# A helical minibinder against the mRNA interferase of Enterococcus faecalis

The binder covers a surface of the Enterococcus faecalis mRNA interferase that runs from a helix bearing exposed leucine and phenylalanine, across strands presenting methionine and threonine, to a second phenylalanine near the C-terminus.

Target sequence: MKNNEVDPKRGEIYFIDFGTLGFEGSEQGGTRPGLILQNDLGNHFSDTTMVALISKSTRKNFPTQMLLDHKKYPFIKERSTIMLEQIRTISQTRLTGKLGSLLGDEMLEVEQKLKISFGMR

Starting binder, 92 residues: DFLEEVKEALKEVEELYKKFEELKKNGIDEKEFAELVKKEMALQQAFLQYVNNNSNSSDFSDEVDELLDKIEKAFQAIEPLMEKIYEKLKKQ

Backbone model:
């Protein structure tokens, strides 16, 4: 049952609060951006969601990673990468602020790269 | 042994689809619907995590690839079914 006022939609990008301990596998705590991957009904009825972490690393050619062009997304100040091999389930209470949304055609690219992350041919 | 785990995952998703169909057919209890939606999410999360943990080992066999495709298609079939049920609930 949903227990806060956040209502995330698939394709939205949020700041995620990991507190002082950081997210599993993170070397630094604090707030990190992430892409909402869970469908809208799942987000509506659950207190958790699935996210792909977004890194400011710009040295990416891995097929499971997608470049976020900061010229298209004003809320991104530096080149950033969506890490589709690093999908995490988090409490929706960790979503602290909506940054924006991916364009529809870029969500189609996310879906294709998710298939690669699953090892699908 | 990965093959057996993928077979079990397919069974679970197919069983979930049948539960959504039964809910749609037999009258919609909102609480039961919400619990089934949460279960669909948990299965999808577990499946994604499990496949991701095993994708580095090698190419999957043709049989495993077929089963993974069936699982994806089952999730794709469940999503519009969930939305139809929810629309009926809102119209009550």
């Amino acid at each position: 049952m949903k227990n806060n006022e956040v209502d995330p939609k698939r394709g939205e990008i949020y700041f995620i609060d990991f507190g002082t301990l950081g997210f599993e596998g993170s070397e630094q705590g604090g707030t990190r951006p992430g892409l909402i991957l869970q469908n809208d009904l799942g987000n509506h009825f659950s207190d958790t969601t699935m996210v792909a972490l977004i890194s400011k690393s710009t040295r990416k050619n891995f097929p499971t990673q997608m470049l976020l062009d900061h010229k298209k997304y004003p809320f991104i100040k530096e080149r950033s990468t969506i890490m589709l091999e690093q999908i995490r389930t988090i409490s929706q209470t960790r979503l602290t602020g909506k940054l924006g949304s991916l364009l529809g055609d870029e969500m189609l690219e996310v879906e294709q790269k998710l298939k690669i992350s699953f090892g699908m041919r | 042994d990965f093959l057996e785990e993928v077979k079990e995952a397919l069974k679970e998703v197919e069983e979930l689809y049948k539960k959504f169909e039964e809910l749609k057919k037999n009258g919609i209890d909102e609480k039961e619907f919400a619990e089934l939606v949460k279960k669909e999410m948990a299965l999808q999360q577990a499946f994604l995590q499990y496949v991701n943990n095993n994708s580095n080992s090698s190419d999957f066999s043709d049989e495993v690839d077929e089963l993974l495709d069936k699982i994806e298609k089952a999730f794709q079939a469940i999503e519009p079914l969930m939305e139809k049920i929810y629309e009926k609930l809102k119209k009550q």

The structures and binding effects described here come from computation, not measurement. Each variant is made from the current lead, initially the starting binder, and compared with it. Substitutions carry forward only when a variant becomes the lead.

## Ala34Arg and Leu48Ile

Ala34Arg with Leu48Ile: essentially no change in predicted binding. In the lead's second helix, Ala34 rests on target Phe45, and Leu48 on target Met50 and Phe118. Neither replacement can be placed reliably, so contacts cannot explain the tolerance.

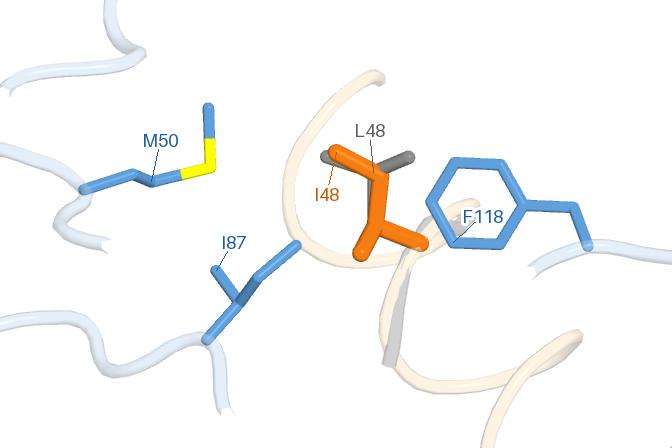
Leu48Ile beside target Met50, Ile87 and Phe118, with the old side chain gray, the new one orange and target residues blue. The close-ups each come from a single predicted structure, whose polar contacts are dashed; the description keeps to bonds found in a majority of the models.

## Phe33Met, Glu79Asn and Tyr86Ser

Evaluated together, Phe33Met, Glu79Asn and Tyr86Ser hurt predicted binding. Binder Phe33 originally meets target Phe45, Glu79 grazes target Asn39, and Tyr86 covers target Leu41, His44 and Phe45, hydrogen-bonding to the histidine. The new arrangement is uncertain, but removing two rings plausibly uncovers this hydrophobic patch.

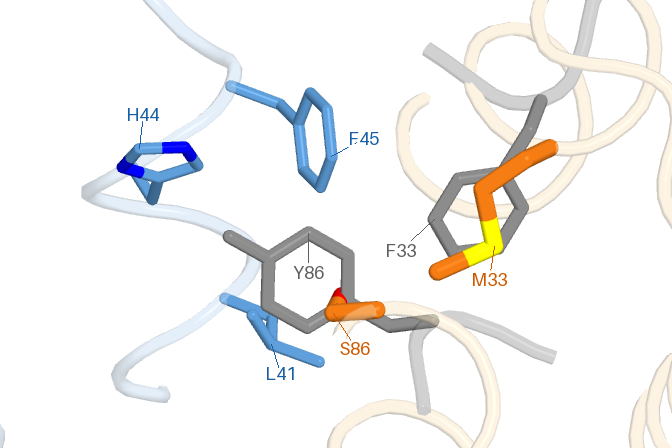
Tyr86Ser and Phe33Met beside target Leu41, His44 and Phe45.

## Gln45His and Tyr86Gln

With Gln45His and Tyr86Gln in place, the binder is predicted to underperform the current lead. Binder Gln45 hydrogen-bonds to target Gln38 and Thr89 and touches Met50. Histidine may not reproduce those bonds, and glutamine lacks the tyrosine's broad face, but no dependable structure settles either possibility.

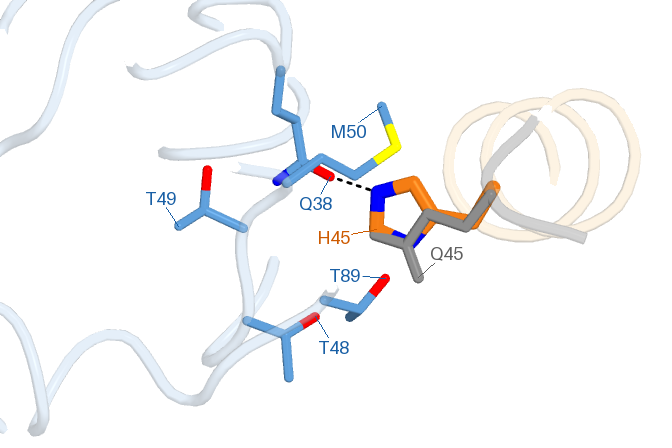
Gln45His near target Gln38, Met50 and Thr89.

## Asp65Gln

Per the model, binding after Asp65Gln moves upward, and this variant becomes the current lead. In the binder's third helix, aspartate only skims target Gly119 and Arg121, whereas glutamine hydrogen-bonds to the Gly119 backbone. Its longer reach and ability to donate a hydrogen bond probably matter. Binder Glu72 also gains contact with target Lys115.

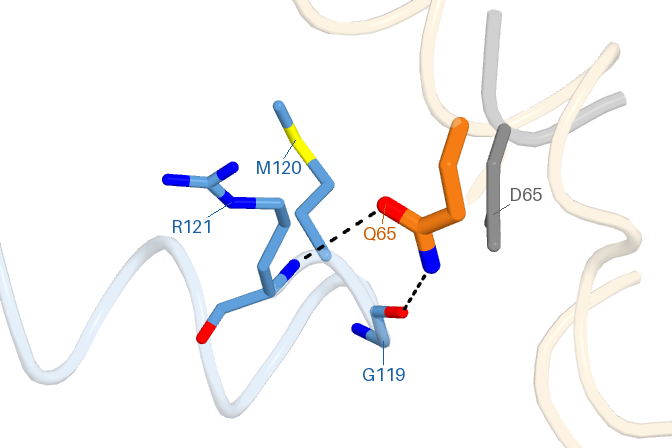
Asp65Gln beside target Gly119, Met120 and Arg121.

## Val37Phe and Gln45Glu

Val37Phe with Gln45Glu: a far worse predicted binder. Binder Val37 sits against target Leu41 and Phe45, while Gln45 contacts target Met50 and Thr89. The variant's placement is unresolved, though a phenyl ring could crowd a site that fits valine.

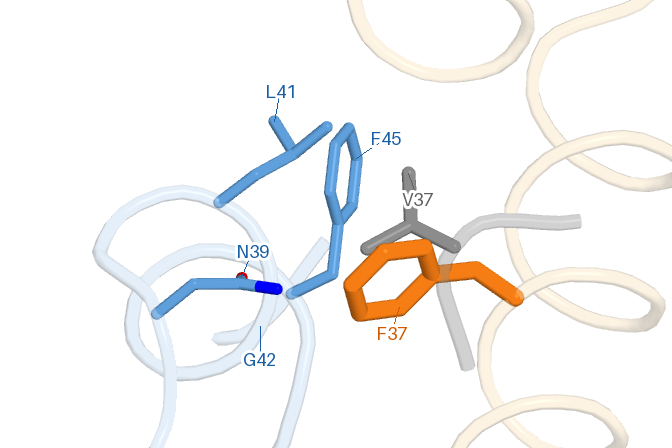
Val37Phe near target Leu41, Gly42 and Phe45.

## Tyr86Met

Evaluated alone, Tyr86Met hurts predicted binding. The binder's tyrosine lies against target Leu41 and Phe45 and hydrogen-bonds to His44. Methionine has no reliable placement, but the result suggests that a flexible hydrophobic chain cannot stand in for the phenol ring.

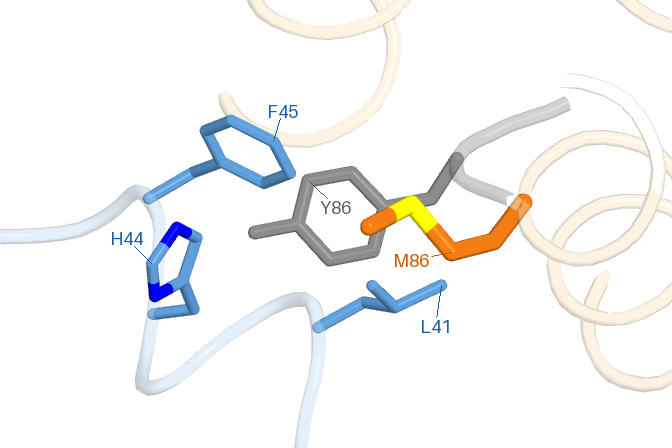
Tyr86Met beside target Leu41, His44 and Phe45.

## Gln45Glu and Ser55Glu

With Gln45Glu and Ser55Glu in place, the binder is expected to roughly match the current lead. Binder Glu45 preserves glutamine's packing against target Met50 and Thr89 and its hydrogen bond to Thr89, while position 55 loses a faint contact with target Ser117. Binder Met41 and Phe47 gain contacts with target Thr49 and Phe118, respectively. This tolerance of glutamate points to Val37Phe as the likelier cause of the earlier large loss.

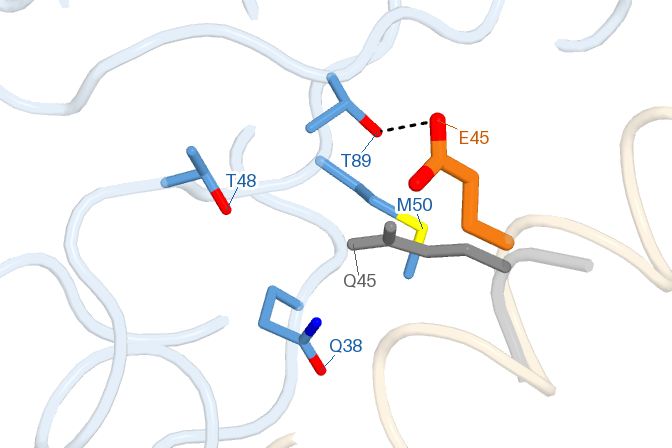
Gln45Glu near target Gln38, Met50 and Thr89.

## Met41Leu and Glu79His

After Met41Leu and Glu79His, modelled binding moves downward. Binder Met41 spans target Gln38, Gly42 and Ser46, whereas leucine reaches only Gln38. Binder His79 gains a hydrogen bond to target Asn39, but Glu72 leaves target Lys115. The lost packing may outweigh the new bond, although neither substitution is isolated.

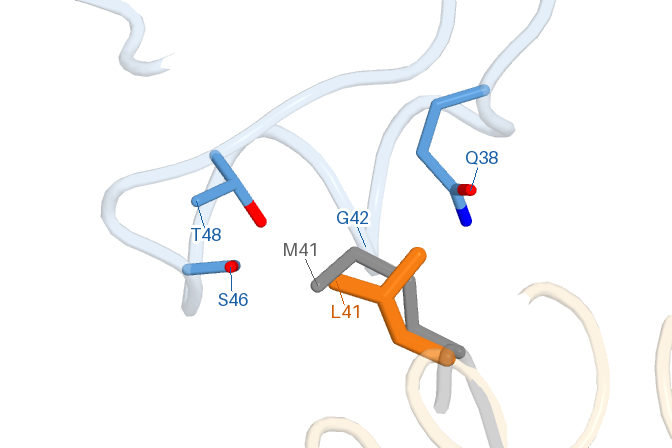
Met41Leu beside target Gln38, Gly42 and Ser46.

## Lys38Trp and Gln65Glu

Lys38Trp with Gln65Glu: a much weaker binder by prediction. Binder Lys38 only brushes target Phe45, while Gln65 bonds to the backbone of target Gly119. Glutamate removes the amide donor and tryptophan adds bulk. Either could be responsible, and the new contacts are unknown.

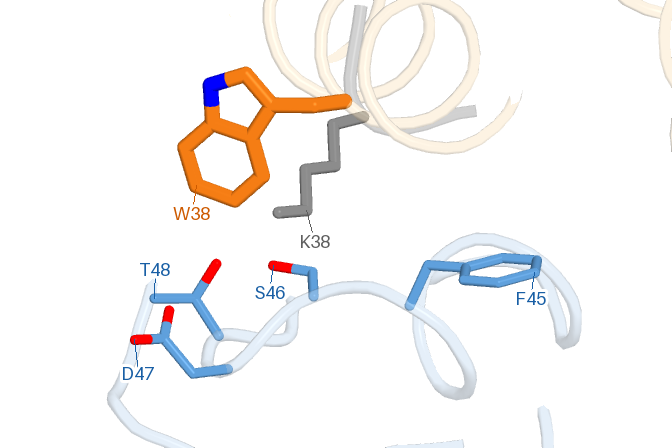
Lys38Trp near target Phe45, Ser46 and Asp47.

## Phe60Met

On evaluation, Phe60Met neither helps nor hurts predicted binding appreciably. In this binder loop, phenylalanine grazes target Phe118 and Gly119, while methionine settles against Gly119. Binder Asn52 also gains a hydrogen bond to the backbone of target Glu85, yet these contacts bring no evident advantage.

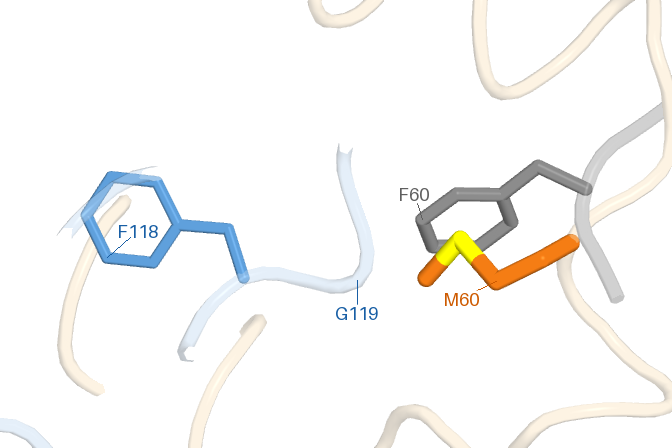
Phe60Met beside target Phe118 and Gly119.

## Phe33Ile, Ala34Lys and Leu89Val

With Phe33Ile, Ala34Lys and Leu89Val in place, the binder is predicted to outbind the current lead by a wide margin, and replaces it. Binder Ile33 reaches target Leu41 as well as Phe45. Binder Val89 meets that ring, where leucine had no lasting contact, while Lys34 touches it less than alanine did.

Elsewhere, binder Glu30 gains target Phe45, Val37 trades target Phe45 for Gly42, and Glu79 hydrogen-bonds to target Asn39. Binder Met41 and Gln45 lose target Gly42 and Met50, respectively. Smaller branched side chains may let the binder reseat around the target helix, but the credit belongs to the group.

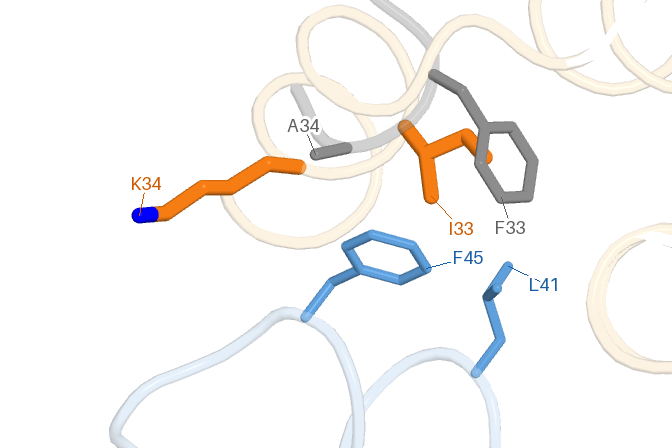
Phe33Ile and Ala34Lys beside target Leu41 and Phe45.

## Lys34Ile

Per the model, binding falls after Lys34Ile. Isoleucine presses against target Met1 and Phe45, where lysine hardly touches the latter, and binder Gln44 gains target Met50. However, binder Glu79 loses its hydrogen bond to target Asn39, suggesting that extra packing here disturbs the fit elsewhere.

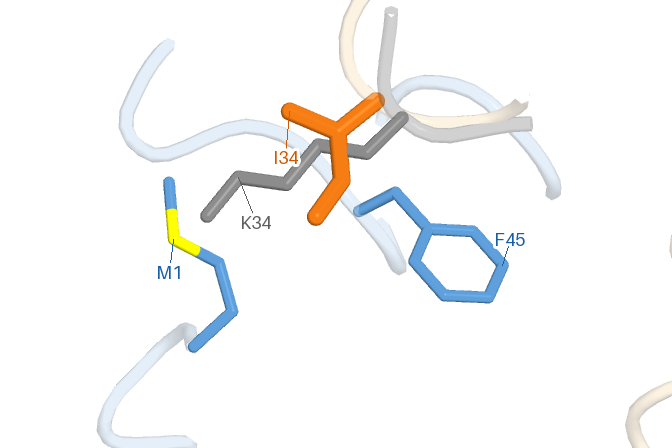
Lys34Ile near target Met1 and Phe45.

## Phe20Lys and Leu68Tyr

Phe20Lys with Leu68Tyr: a far poorer predicted binder. Phe20, in the binder's first helix, scarcely reaches target Leu41, and binder Leu68 has no persistent target contact. The variant has no trustworthy structure, but charge and bulk at these positions might disrupt the binder's own core.

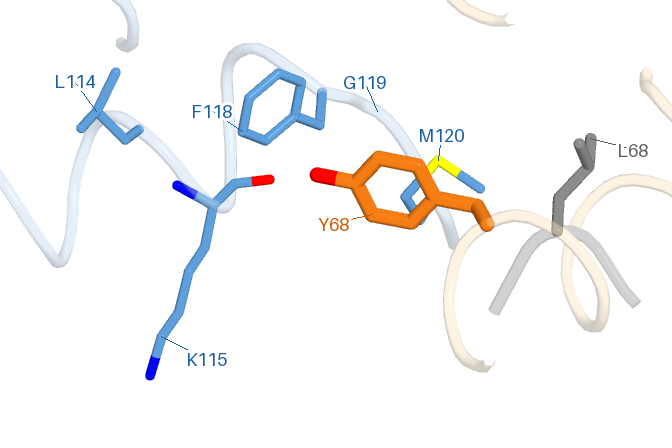
Leu68Tyr, overlaid on the earlier design's pose, near target Lys115, Phe118 and Met120.

## Met41Pro and Gln44Val

Evaluated as a pair, Met41Pro and Gln44Val severely hurt predicted binding. Binder Met41 lies against target Gln38, Thr48 and Thr49, and Gln44 lightly touches target Met50. The new contacts are uncertain, but proline lacks a backbone amide hydrogen and may distort the second helix.

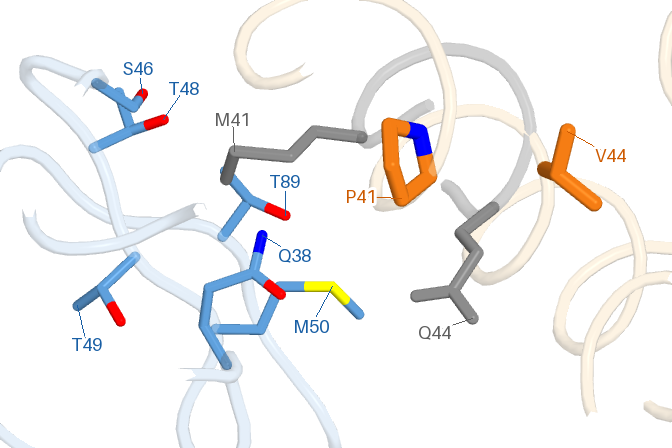
Met41Pro and Gln44Val, overlaid on the earlier design's pose, near target Gln38, Thr48, Thr49 and Met50.

## Met41Ile and Asn54Ala

With Met41Ile and Asn54Ala in place, the binder is expected to outbind the current lead, and succeeds it. Binder Ile41 keeps target Gln38 but gives up Thr48 and Thr49, while Val37 regains target Phe45 and Gln45 adds packing against target Thr89. Binder position 54 has no stable target contact before or after, though alanine may steady its helix. Leucine at 41 also met only Gln38, in a variant predicted to be weaker, so that contact alone cannot explain the gain.

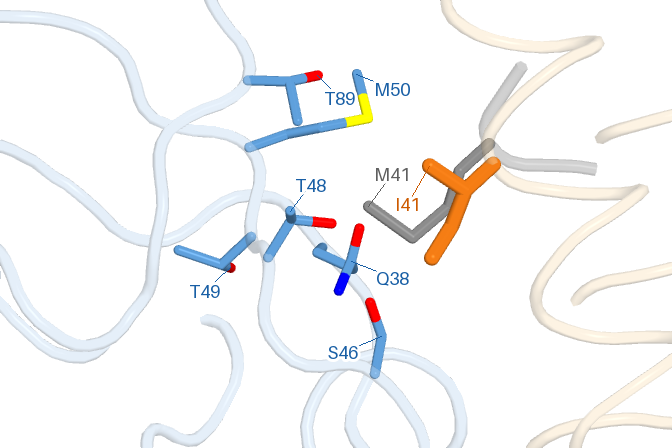
Met41Ile near target Gln38, Thr48 and Thr49.

## Asp69Glu and Glu72Phe

Modelled binding rises after Asp69Glu and Glu72Phe, and both carry forward. Binder Glu69 rests on target Met120, which aspartate only grazes. Binder Phe72 covers target Lys115, Phe118 and Met120, where glutamate meets only Met120. Greater reach and an aromatic face plausibly bury more nonpolar surface, though their contributions are not separated.

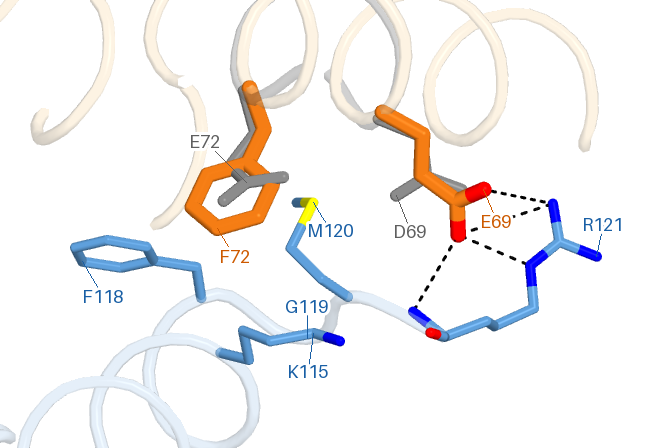
Glu72Phe and Asp69Glu beside target Lys115, Phe118 and Met120.

## Leu68Lys, Glu83Asp and Ile85Val

Leu68Lys, Glu83Asp and Ile85Val: a worse predicted binder. Binder position 68 still only brushes target Met120, and now Phe118 too. Position 83 makes no lasting contact either way, and Val85 retains target Leu41. Binder Gln76 gains a hydrogen bond to target Glu111, but Phe47 loses target Met120. Lysine may unsettle this hydrophobic cluster, although the other substitutions could contribute.

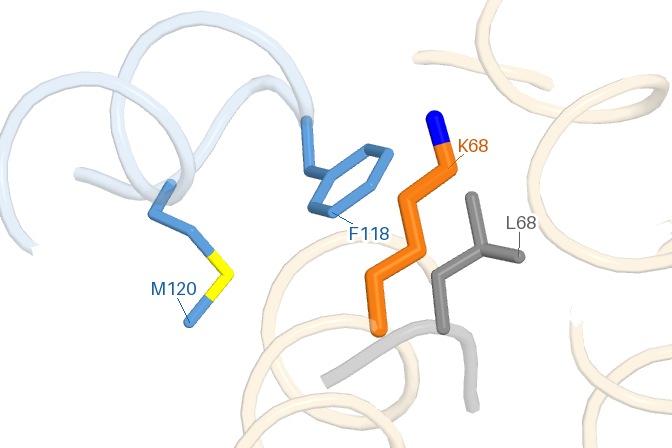
Leu68Lys near target Phe118 and Met120.

## What the target wants from a binder

The best design carries Phe33Ile, Ala34Lys, Met41Ile, Asn54Ala, Asp65Gln, Asp69Glu, Glu72Phe and Leu89Val, and is predicted to bind far better than the start.

Final sequence: DFLEEVKEALKEVEELYKKFEELKKNGIDEKEIKELVKKEIALQQAFLQYVNNASNSSDFSDEVQELLEKIFKAFQAIEPLMEKIYEKVKKQ

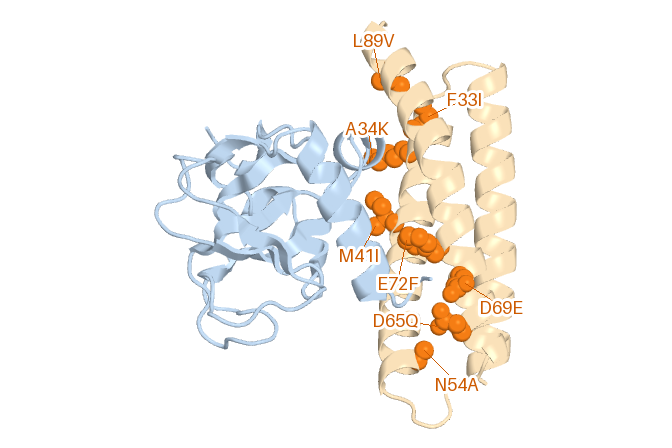
The final complex, with the target pale blue, the binder pale orange and side chains that differ from the start as orange spheres.

Around target Leu41 and Phe45, the predictions favor compact branched side chains at binder positions 33, 37 and 89, alongside Tyr86. At target Phe118 and Met120, they favor a hydrophobic cover from binder Phe47, Leu48, Val51 and Phe72, edged by Glu69. Between these patches, the preferred design sets binder Ile41 against target Gln38.

The favored hydrogen bonds join binder Gln65 to the backbone of target Gly119, binder Glu79 to target Asn39, and glutamine or glutamate at binder position 45 to target Thr89.

Within the binder, the predictions argue against replacing Tyr86 or exchanging Lys34 for isoleucine. Less certainly, because these substitutions come in combinations, they disfavor large rings at 37 and 38, an acid at 65, proline in the second helix, and polar replacements for Phe20 and Leu68.